Engineer: A lone tyrosine sits among the acidic side chains and histidines of this site. It belongs to our target, a contact-dependent growth inhibition system immunity protein from Intrasporangiaceae, and the binder is a 63-residue minibinder.

Target sequence: MTRQLEHLAGAYFHQDYDLESGSVDSVIDLFREEESEASVAELLSEIDRLLASRESDRALRELWVVNWGASFDPVDGGHDMRNWLTAVRDRLSKGPR

Starting binder: MSEKEYIKVKGKAFRLIHKELPKDVARNPRIVQRLLDYFFERGMTNEEFEAFLKDLAARIAAQ

Predicted complex (target, then binder):
Amino acid sequence: MTRQLEHLAGAYFHQDYDLESGSVDSVIDLFREEESEASVAELLSEIDRLLASRESDRALRELWVVNWGASFDPVDGGHDMRNWLTAVRDRLSKGPR
Amino acid sequence: MSEKEYIKVKGKAFRLIHKELPKDVARNPRIVQRLLDYFFERGMTNEEFEAFLKDLAARIAAQ
């Protein structure tokens, strides 16, 4: 179950995300700001489950870009997908700077 | 309104559409564009648009 990851990818990382937020980190911050504490906790749980899985980076990228419809491709941004998911989790966990 | 402000307001409205409506509706780019056009043409607040979308979702579920 990846409802919150799908929402982050498709609705937050939409085609104009960079114009709206200015950075990938700012998009993650926007999710934390706009969504309930329960939704943020659910997203963190979903990320932890994926990181515990044996899914390949190729499979994770296909989920994020193709299945969930993100306009930001983390591989083009210099990440591998596990590093990307870890970065999202870490940013959500630490609160605003 | 400024372009920067417009982009932020549009982004929030877009996220409300995806949050409140069924996936098959929210993933249809023609429906999304019509809903965004309606939002801006009516000068709606985000609270008004959210209420509108919840009502629309309830009507869809009743069909």

How do they meet?

Analyst: None of these binders has been made or tested, so structures and binding outcomes alike are predictions. On the binder's first helix, Ile7 rests on target Leu19 and Glu20, Lys12 on target Glu34, Phe14 on target Ala11 and His14, and His18 on target Ala11. Binder Arg15 lies against target Ala11, Tyr12 and Leu30, forming salt bridges with Glu20 and Glu34. From the binder's second helix, Lys23 and Arg27 pair with target Glu6. Each round alters the baseline, meaning the best binder so far.

Engineer: Any binding penalty from p.Gly11Lys?

Analyst: Yes, a large predicted penalty. Binder Gly11, in the first helix, only grazes target His14 and Glu20, and with lysine there is no reliable bound arrangement. Although lysine complements the acidic surface, there may be no room for it where the helix passes so close.

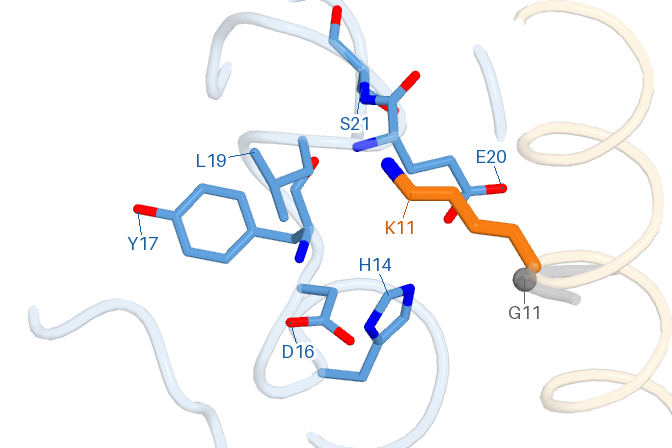
p.Gly11Lys laid onto the baseline pose near target His14 and Glu20, with the old residue gray, the new orange and the target's residues blue. The close-ups each come from a single predicted structure, whose polar contacts are dashed; the description keeps to bonds found in a majority of the models.

Engineer: Say we engineer in p.Gly11Asp/p.Lys23Tyr. Gain, loss, or no real change?

Analyst: A large predicted loss, with no dependable pose. Aspartate puts negative charge near target Glu20, while tyrosine cannot keep Lys23's salt bridge to target Glu6. Either could be responsible.

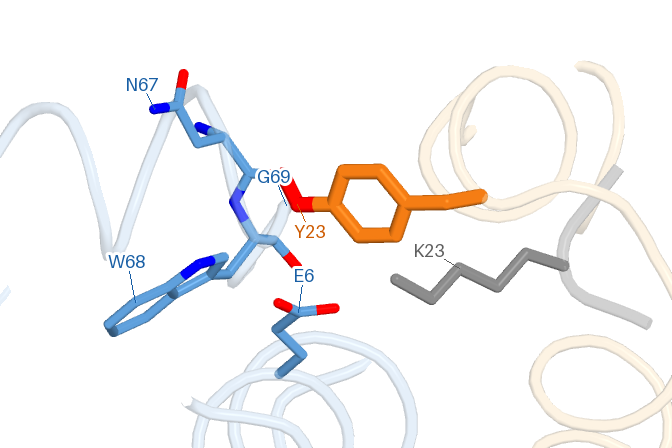
p.Lys23Tyr with target Glu6, Asn67 and Trp68.

Engineer: Give a verdict on p.Phe14Val/p.Arg15Ala/p.Arg27Phe: tighter, looser, or the same?

Analyst: Much looser, in the model. Val14 keeps target Ala11 but loses His14, Ala15 gives up the salt bridges to target Glu20 and Glu34, and Phe27 merely leans on target Glu6 and Gly10. The binder shifts, and its Lys23 also stops pairing with target Glu6. New links from binder Lys10 to target Asp16 and binder His18 to target Arg3 apparently cannot compensate.

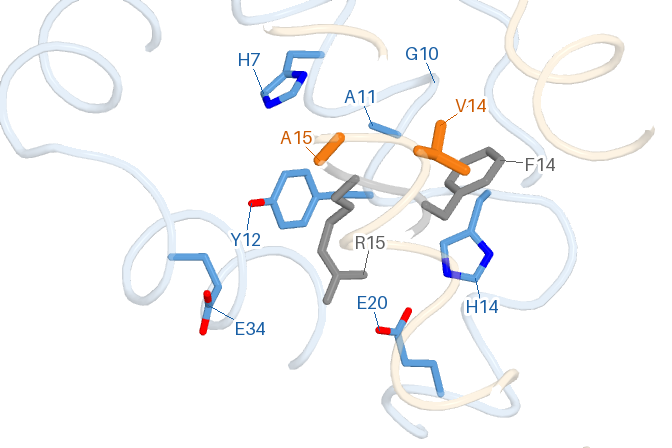
p.Arg15Ala and p.Phe14Val with target Ala11, His14, Glu20 and Glu34.

Engineer: Is p.Ile7Arg/p.Lys19Glu worth synthesizing for tighter binding?

Analyst: No, it is predicted to bind far worse, and no convincing complex emerges. Arginine replaces a hydrophobic contact with target Leu19. Binder Lys19 only brushes target His7 and Glu35, but reversing its charge could bring repulsion.

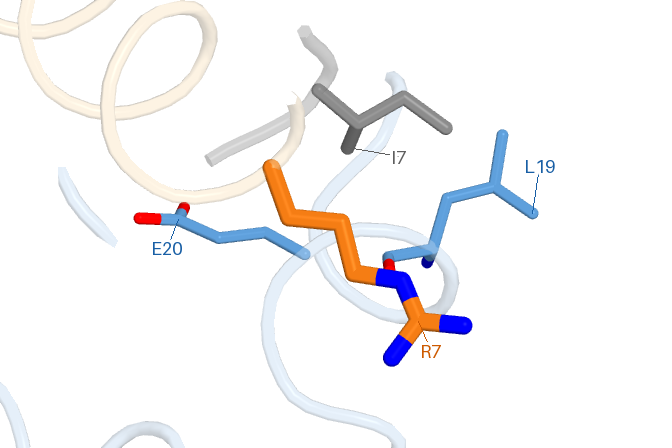
p.Ile7Arg beside target Leu19 and Glu20.

Engineer: How does p.Ile7Arg/p.Gly11Arg/p.Glu41Asp alter recognition of the target?

Analyst: Predicted recognition worsens sharply, again without a settled pose. Binder Glu41, in the third helix, has no lasting target contact, so suspicion falls on the arginines. One replaces the isoleucine against target Leu19, and the other may crowd the space at binder position 11.

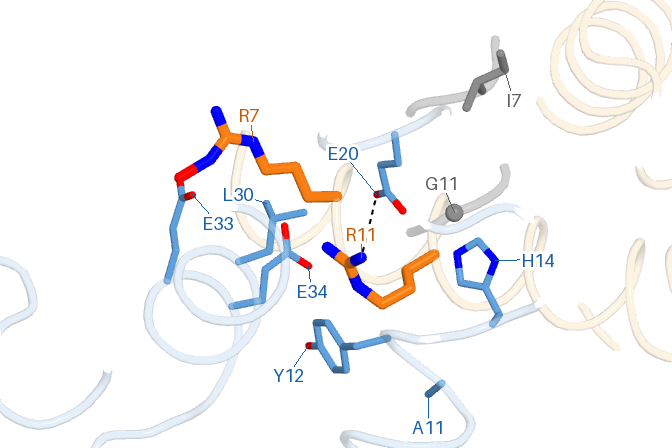
p.Gly11Arg and p.Ile7Arg with target Tyr12, His14, Glu20 and Glu34.

Engineer: Any binding penalty from p.Arg34Tyr?

Analyst: None; it's a predicted bonus, and this becomes the baseline. Neither side chain at this third-helix position holds a contact with the target, so the contacts don't explain the gain.

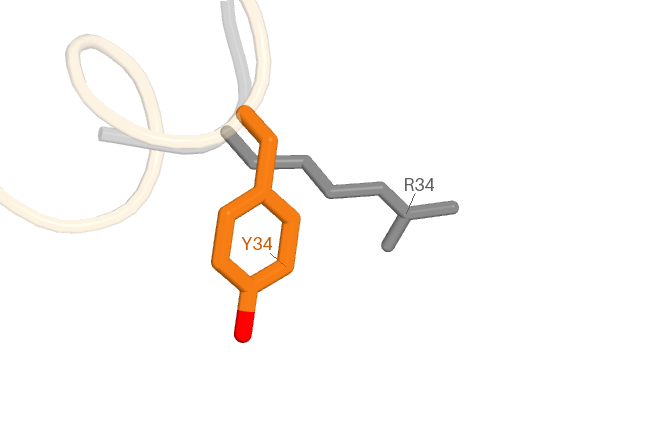
p.Arg34Tyr, with no target residue close enough to draw.

Engineer: Suppose we introduce p.Lys12Gln/p.Phe14Ile/p.Arg15Lys. Gain, loss, or no real change?

Analyst: A heavy computed loss, leaving the placement uncertain. Glutamine removes a positive charge beside target Glu34, and isoleucine removes the ring against target His14. Lysine keeps Arg15's charge but lacks its broad guanidinium group, which may be needed to span target Glu20 and Glu34. Their effects can't be separated here.

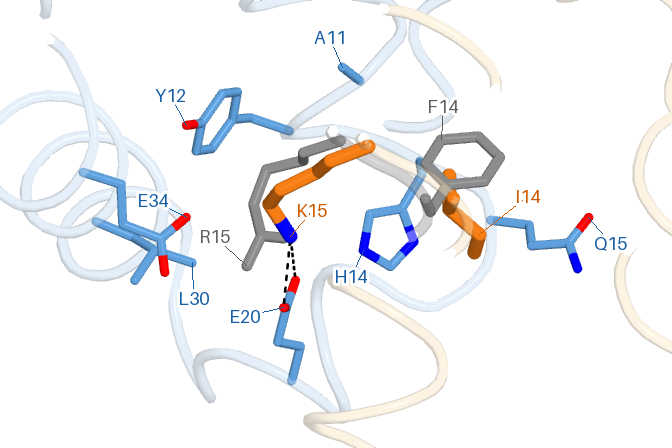
p.Arg15Lys and p.Phe14Ile with target Tyr12, His14, Glu20 and Glu34.

Engineer: Your verdict on p.Phe14Leu?

Analyst: Far looser, as predicted. The leucine leaves target Ala11 and lies along the loop of target His14, Gln15 and Asp16. Binder Lys10 picks up target Asp16, and binder His18 hydrogen-bonds to the backbone of target Gly10, so a shortage of contacts isn't the explanation. A flat ring may simply fit here better than a branched hydrocarbon.

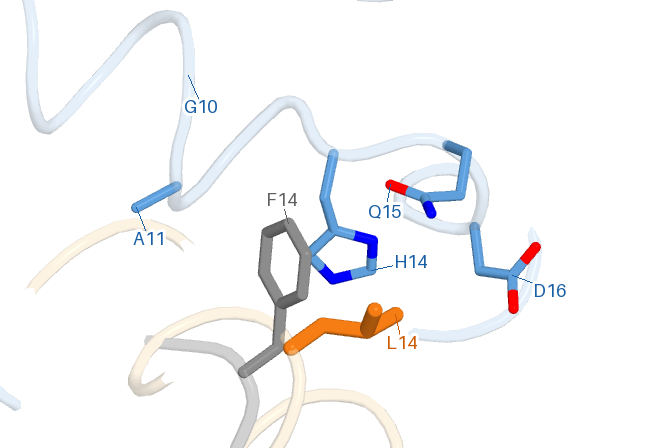
p.Phe14Leu with target Ala11, His14, Gln15 and Asp16.

Engineer: Would p.His18Tyr/p.Pro29Gly/p.Phe40Leu be worth making?

Analyst: No, its expected binding is much worse. Tyr18 keeps histidine's contact with target Ala11 and adds Gly10, while binder positions 29 and 40 stay out of the interface. The contacts offer no clear cause. A flexible glycine and a smaller hydrophobic residue might unsettle the binder's third helix.

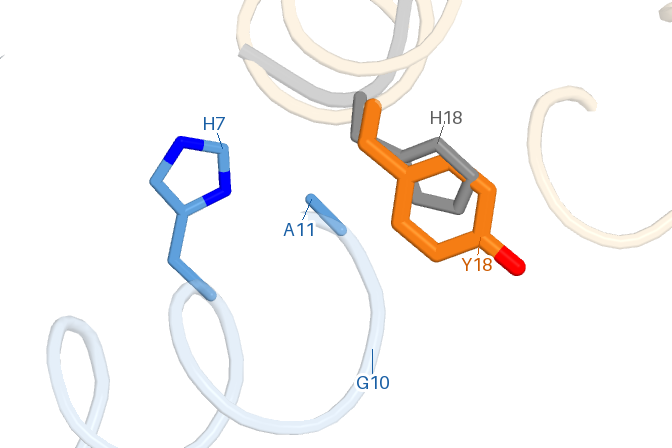
p.His18Tyr with target His7, Gly10 and Ala11.

Engineer: What does p.Lys12Met/p.Arg15Asn do to recognition?

Analyst: It worsens greatly in the prediction, which finds no trustworthy pose. Both substitutions remove positive charge near target Glu34, and asparagine is probably too short to cover Arg15's patch around target Tyr12.

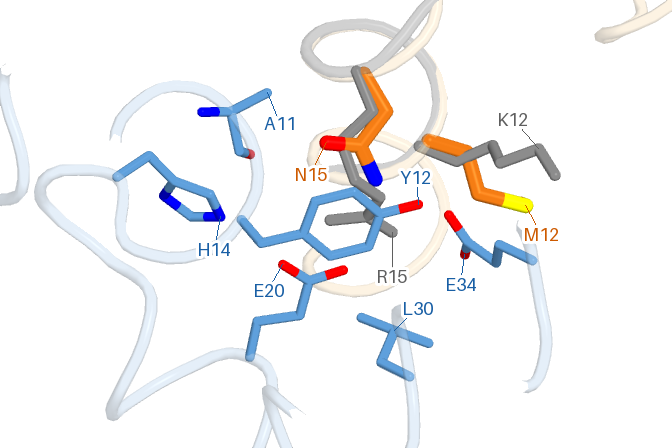
p.Arg15Asn and p.Lys12Met laid onto the baseline pose near target Tyr12, Glu20 and Glu34.

Engineer: Does p.Ile7Tyr/p.Pro29Asp carry a binding penalty?

Analyst: No, it brings a predicted bonus, and both substitutions join the baseline. Tyr7 keeps isoleucine's contacts with target Leu19 and Glu20 and extends to Asp16, which now also forms a salt bridge with binder Lys10. A ring with a polar tip plausibly suits this partly hydrophobic, partly acidic patch. Binder Asp29 makes no stable target contact, but could still contribute through the fold.

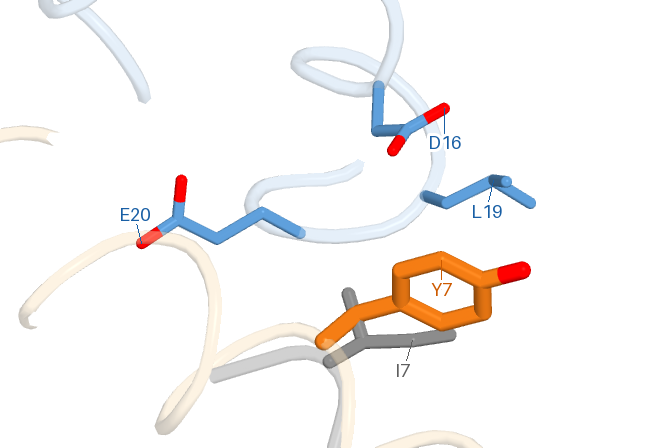
p.Ile7Tyr with target Asp16, Leu19 and Glu20.

Engineer: Say we add p.Phe14Tyr. Gain, loss, or no real change?

Analyst: No real change is predicted, so the baseline stays. Tyrosine rests on target Ala11 and His14 just as phenylalanine does, and its hydroxyl seems to add nothing.

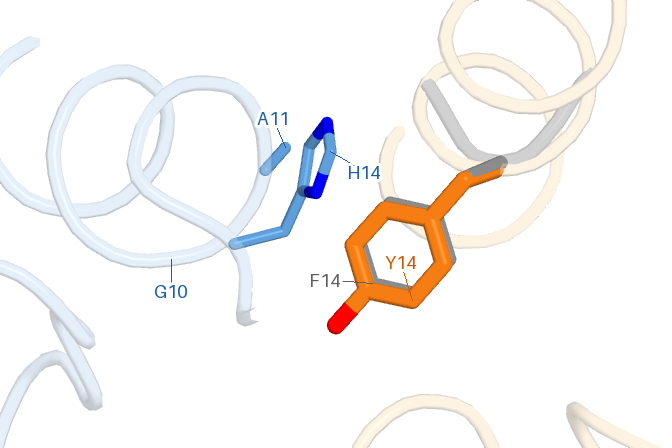
p.Phe14Tyr with target Gly10, Ala11 and His14.

Engineer: Tighter, looser, or the same with p.Lys12Arg/p.Phe14Tyr/p.Lys19Arg?

Analyst: About the same, by prediction, and it isn't carried forward. Arg12 settles against target Glu34, which Lys12 only skims in this baseline. Arg19 remains at the fringe near target His7, Glu34 and Glu35, and Tyr14 keeps the ring's contacts. Preserving charge and aromatic character seems to be tolerated.

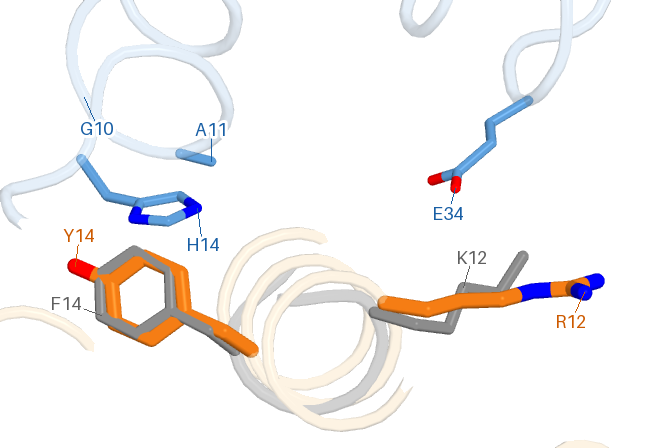
p.Phe14Tyr and p.Lys12Arg with target Ala11, His14 and Glu34.

Engineer: Is p.Lys12Arg/p.Arg15Asp/p.His18Ala a candidate for synthesis?

Analyst: No, it is expected to bind far worse, with no credible docked position. Aspartate puts a negative charge where Arg15 pairs with target Glu20 and Glu34, and alanine removes the ring lying on target Ala11. Since Arg12 is tolerated in the previous round, those are the likelier causes.

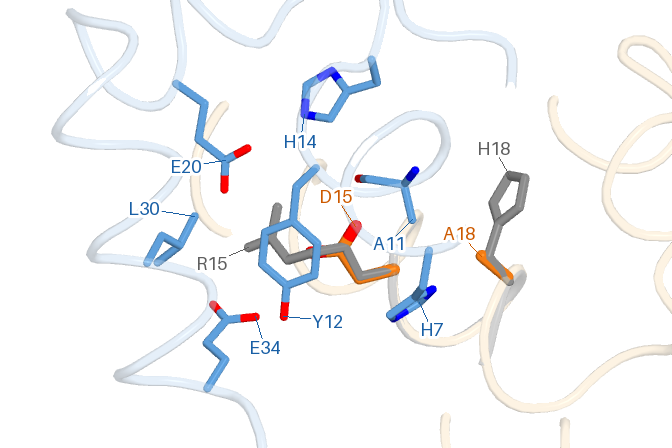
p.Arg15Asp and p.His18Ala laid onto the baseline pose near target Ala11, Glu20 and Glu34.

Engineer: How does recognition respond to p.Tyr7Ser/p.Lys10Met/p.Arg15Asn?

Analyst: Modelled recognition deteriorates badly, and the binder finds no definite seat. Serine is too small to replace the ring on target Leu19, methionine cannot form a salt bridge with target Asp16, and asparagine cannot form one with target Glu20 or Glu34.

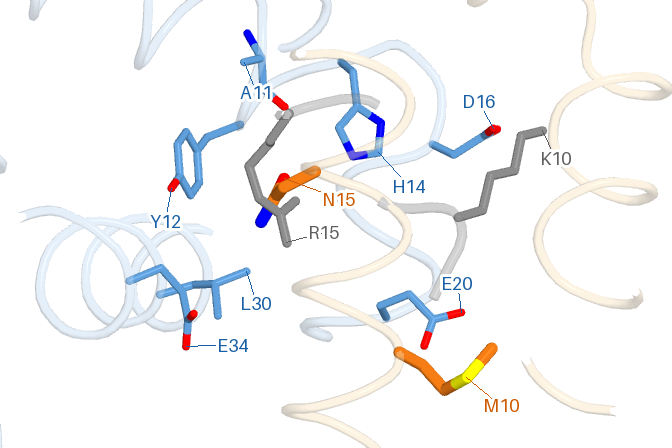
p.Arg15Asn and p.Lys10Met with target Asp16, Glu20 and Glu34.

Engineer: Any penalty from p.Phe14Arg/p.Lys23Arg/p.Arg27Lys?

Analyst: None; binding is predicted to improve, and all three enter the baseline. Arg14 leaves target Ala11 but still lies on His14 and adds a salt bridge to Asp16. Its flat guanidinium may stand in for the ring while supplying charge. Arg23 maintains the pairing with target Glu6, while Lys27 trades that partner for a hydrogen bond to the backbone of target Asn67. Binder His18 also gains a hydrogen bond to target His7 and contact with Gly10. No one substitution can be given the credit.

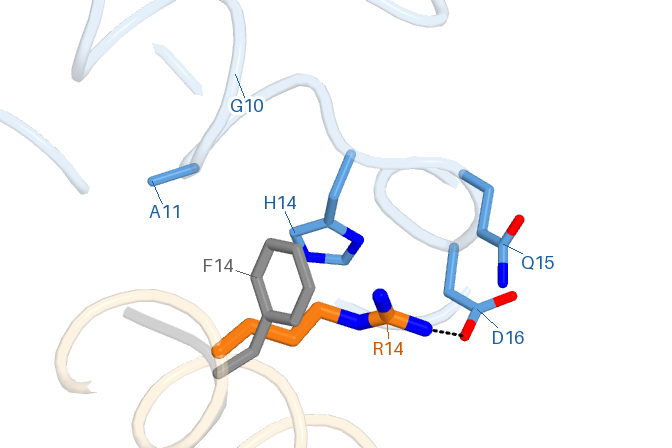
p.Phe14Arg with target His14, Gln15 and Asp16.

Engineer: Say we build in p.Tyr7Leu/p.Arg14Met/p.Asp29Tyr. Gain or loss, if either?

Analyst: A large predicted loss. Leu7 retains only target Leu19, Met14 has no persistent contact, and binder position 29 remains outside the interface. Binder Lys10 lets go too, so target Asp16 loses its partners, which may be the main cost. A new salt bridge from binder Lys19 to target Glu35 doesn't rescue it.

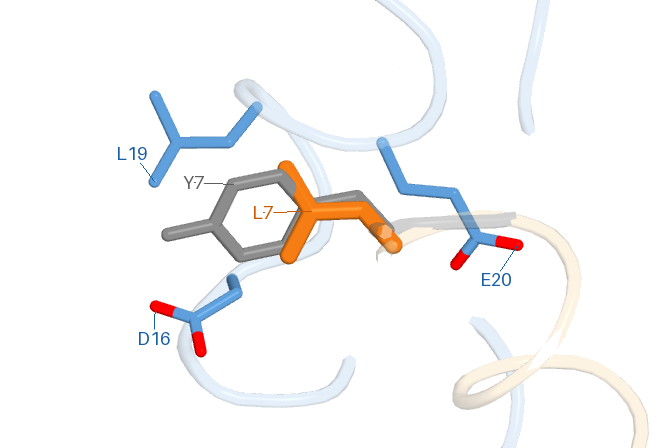
p.Tyr7Leu with target Asp16, Leu19 and Glu20.

Engineer: And the verdict on p.Arg14Gln/p.Arg23Thr/p.Lys27His?

Analyst: Much looser, in the model. Gln14 still touches target His14 but has no charge for Asp16. The shorter Thr23 and His27 lose target Glu6 and Asn67, respectively, which probably frees the binder's second helix. Binder Lys19 again pairs with target Glu35, without making up the difference.

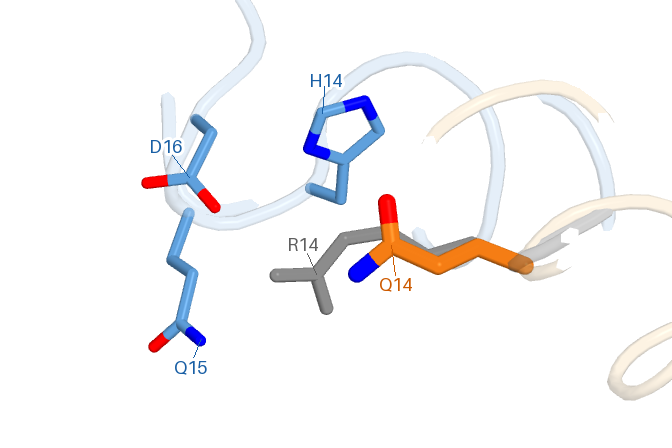
p.Arg14Gln with target His14, Gln15 and Asp16.

Engineer: Which design comes out best overall?

Analyst: The one carrying p.Ile7Tyr/p.Phe14Arg/p.Lys23Arg/p.Arg27Lys/p.Pro29Asp/p.Arg34Tyr. It is predicted to bind far better than the starting binder, and its interface is modelled with confidence.

Final binder: MSEKEYYKVKGKARRLIHKELPRDVAKNDRIVQYLLDYFFERGMTNEEFEAFLKDLAARIAAQ

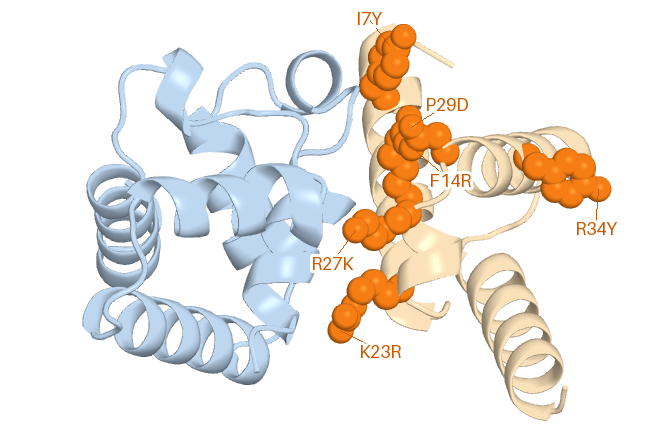
The final complex, with the target pale blue, the binder pale orange and side chains that differ from the start as orange spheres.

Engineer: So what does this target want from a binder?

Analyst: The predictions favor long, positively charged side chains placed to meet its acidic residues. Binder Arg15 bridges target Glu20 and Glu34 while covering Ala11 and Tyr12. Binder Lys10 and Arg14 engage target Asp16, binder Arg23 holds target Glu6, and binder Lys27 reaches the backbone of target Asn67.

They also favor flat groups: tyrosine at binder position 7 over target Asp16, Leu19 and Glu20, arginine or an aromatic ring at binder position 14 against target His14, and binder His18 along target His7, Gly10 and Ala11. Binder Tyr34 helps for reasons the interface doesn't reveal.

Charge alone isn't enough, so keep glycine at binder position 11, where lysine by itself is very costly in the model. Avoid leucine at binder position 14 and short or neutral replacements for the salt-bridging residues. Above all, be wary of replacing binder Arg15: every variant that does so is predicted to bind far worse, even with lysine, although each carries other substitutions too.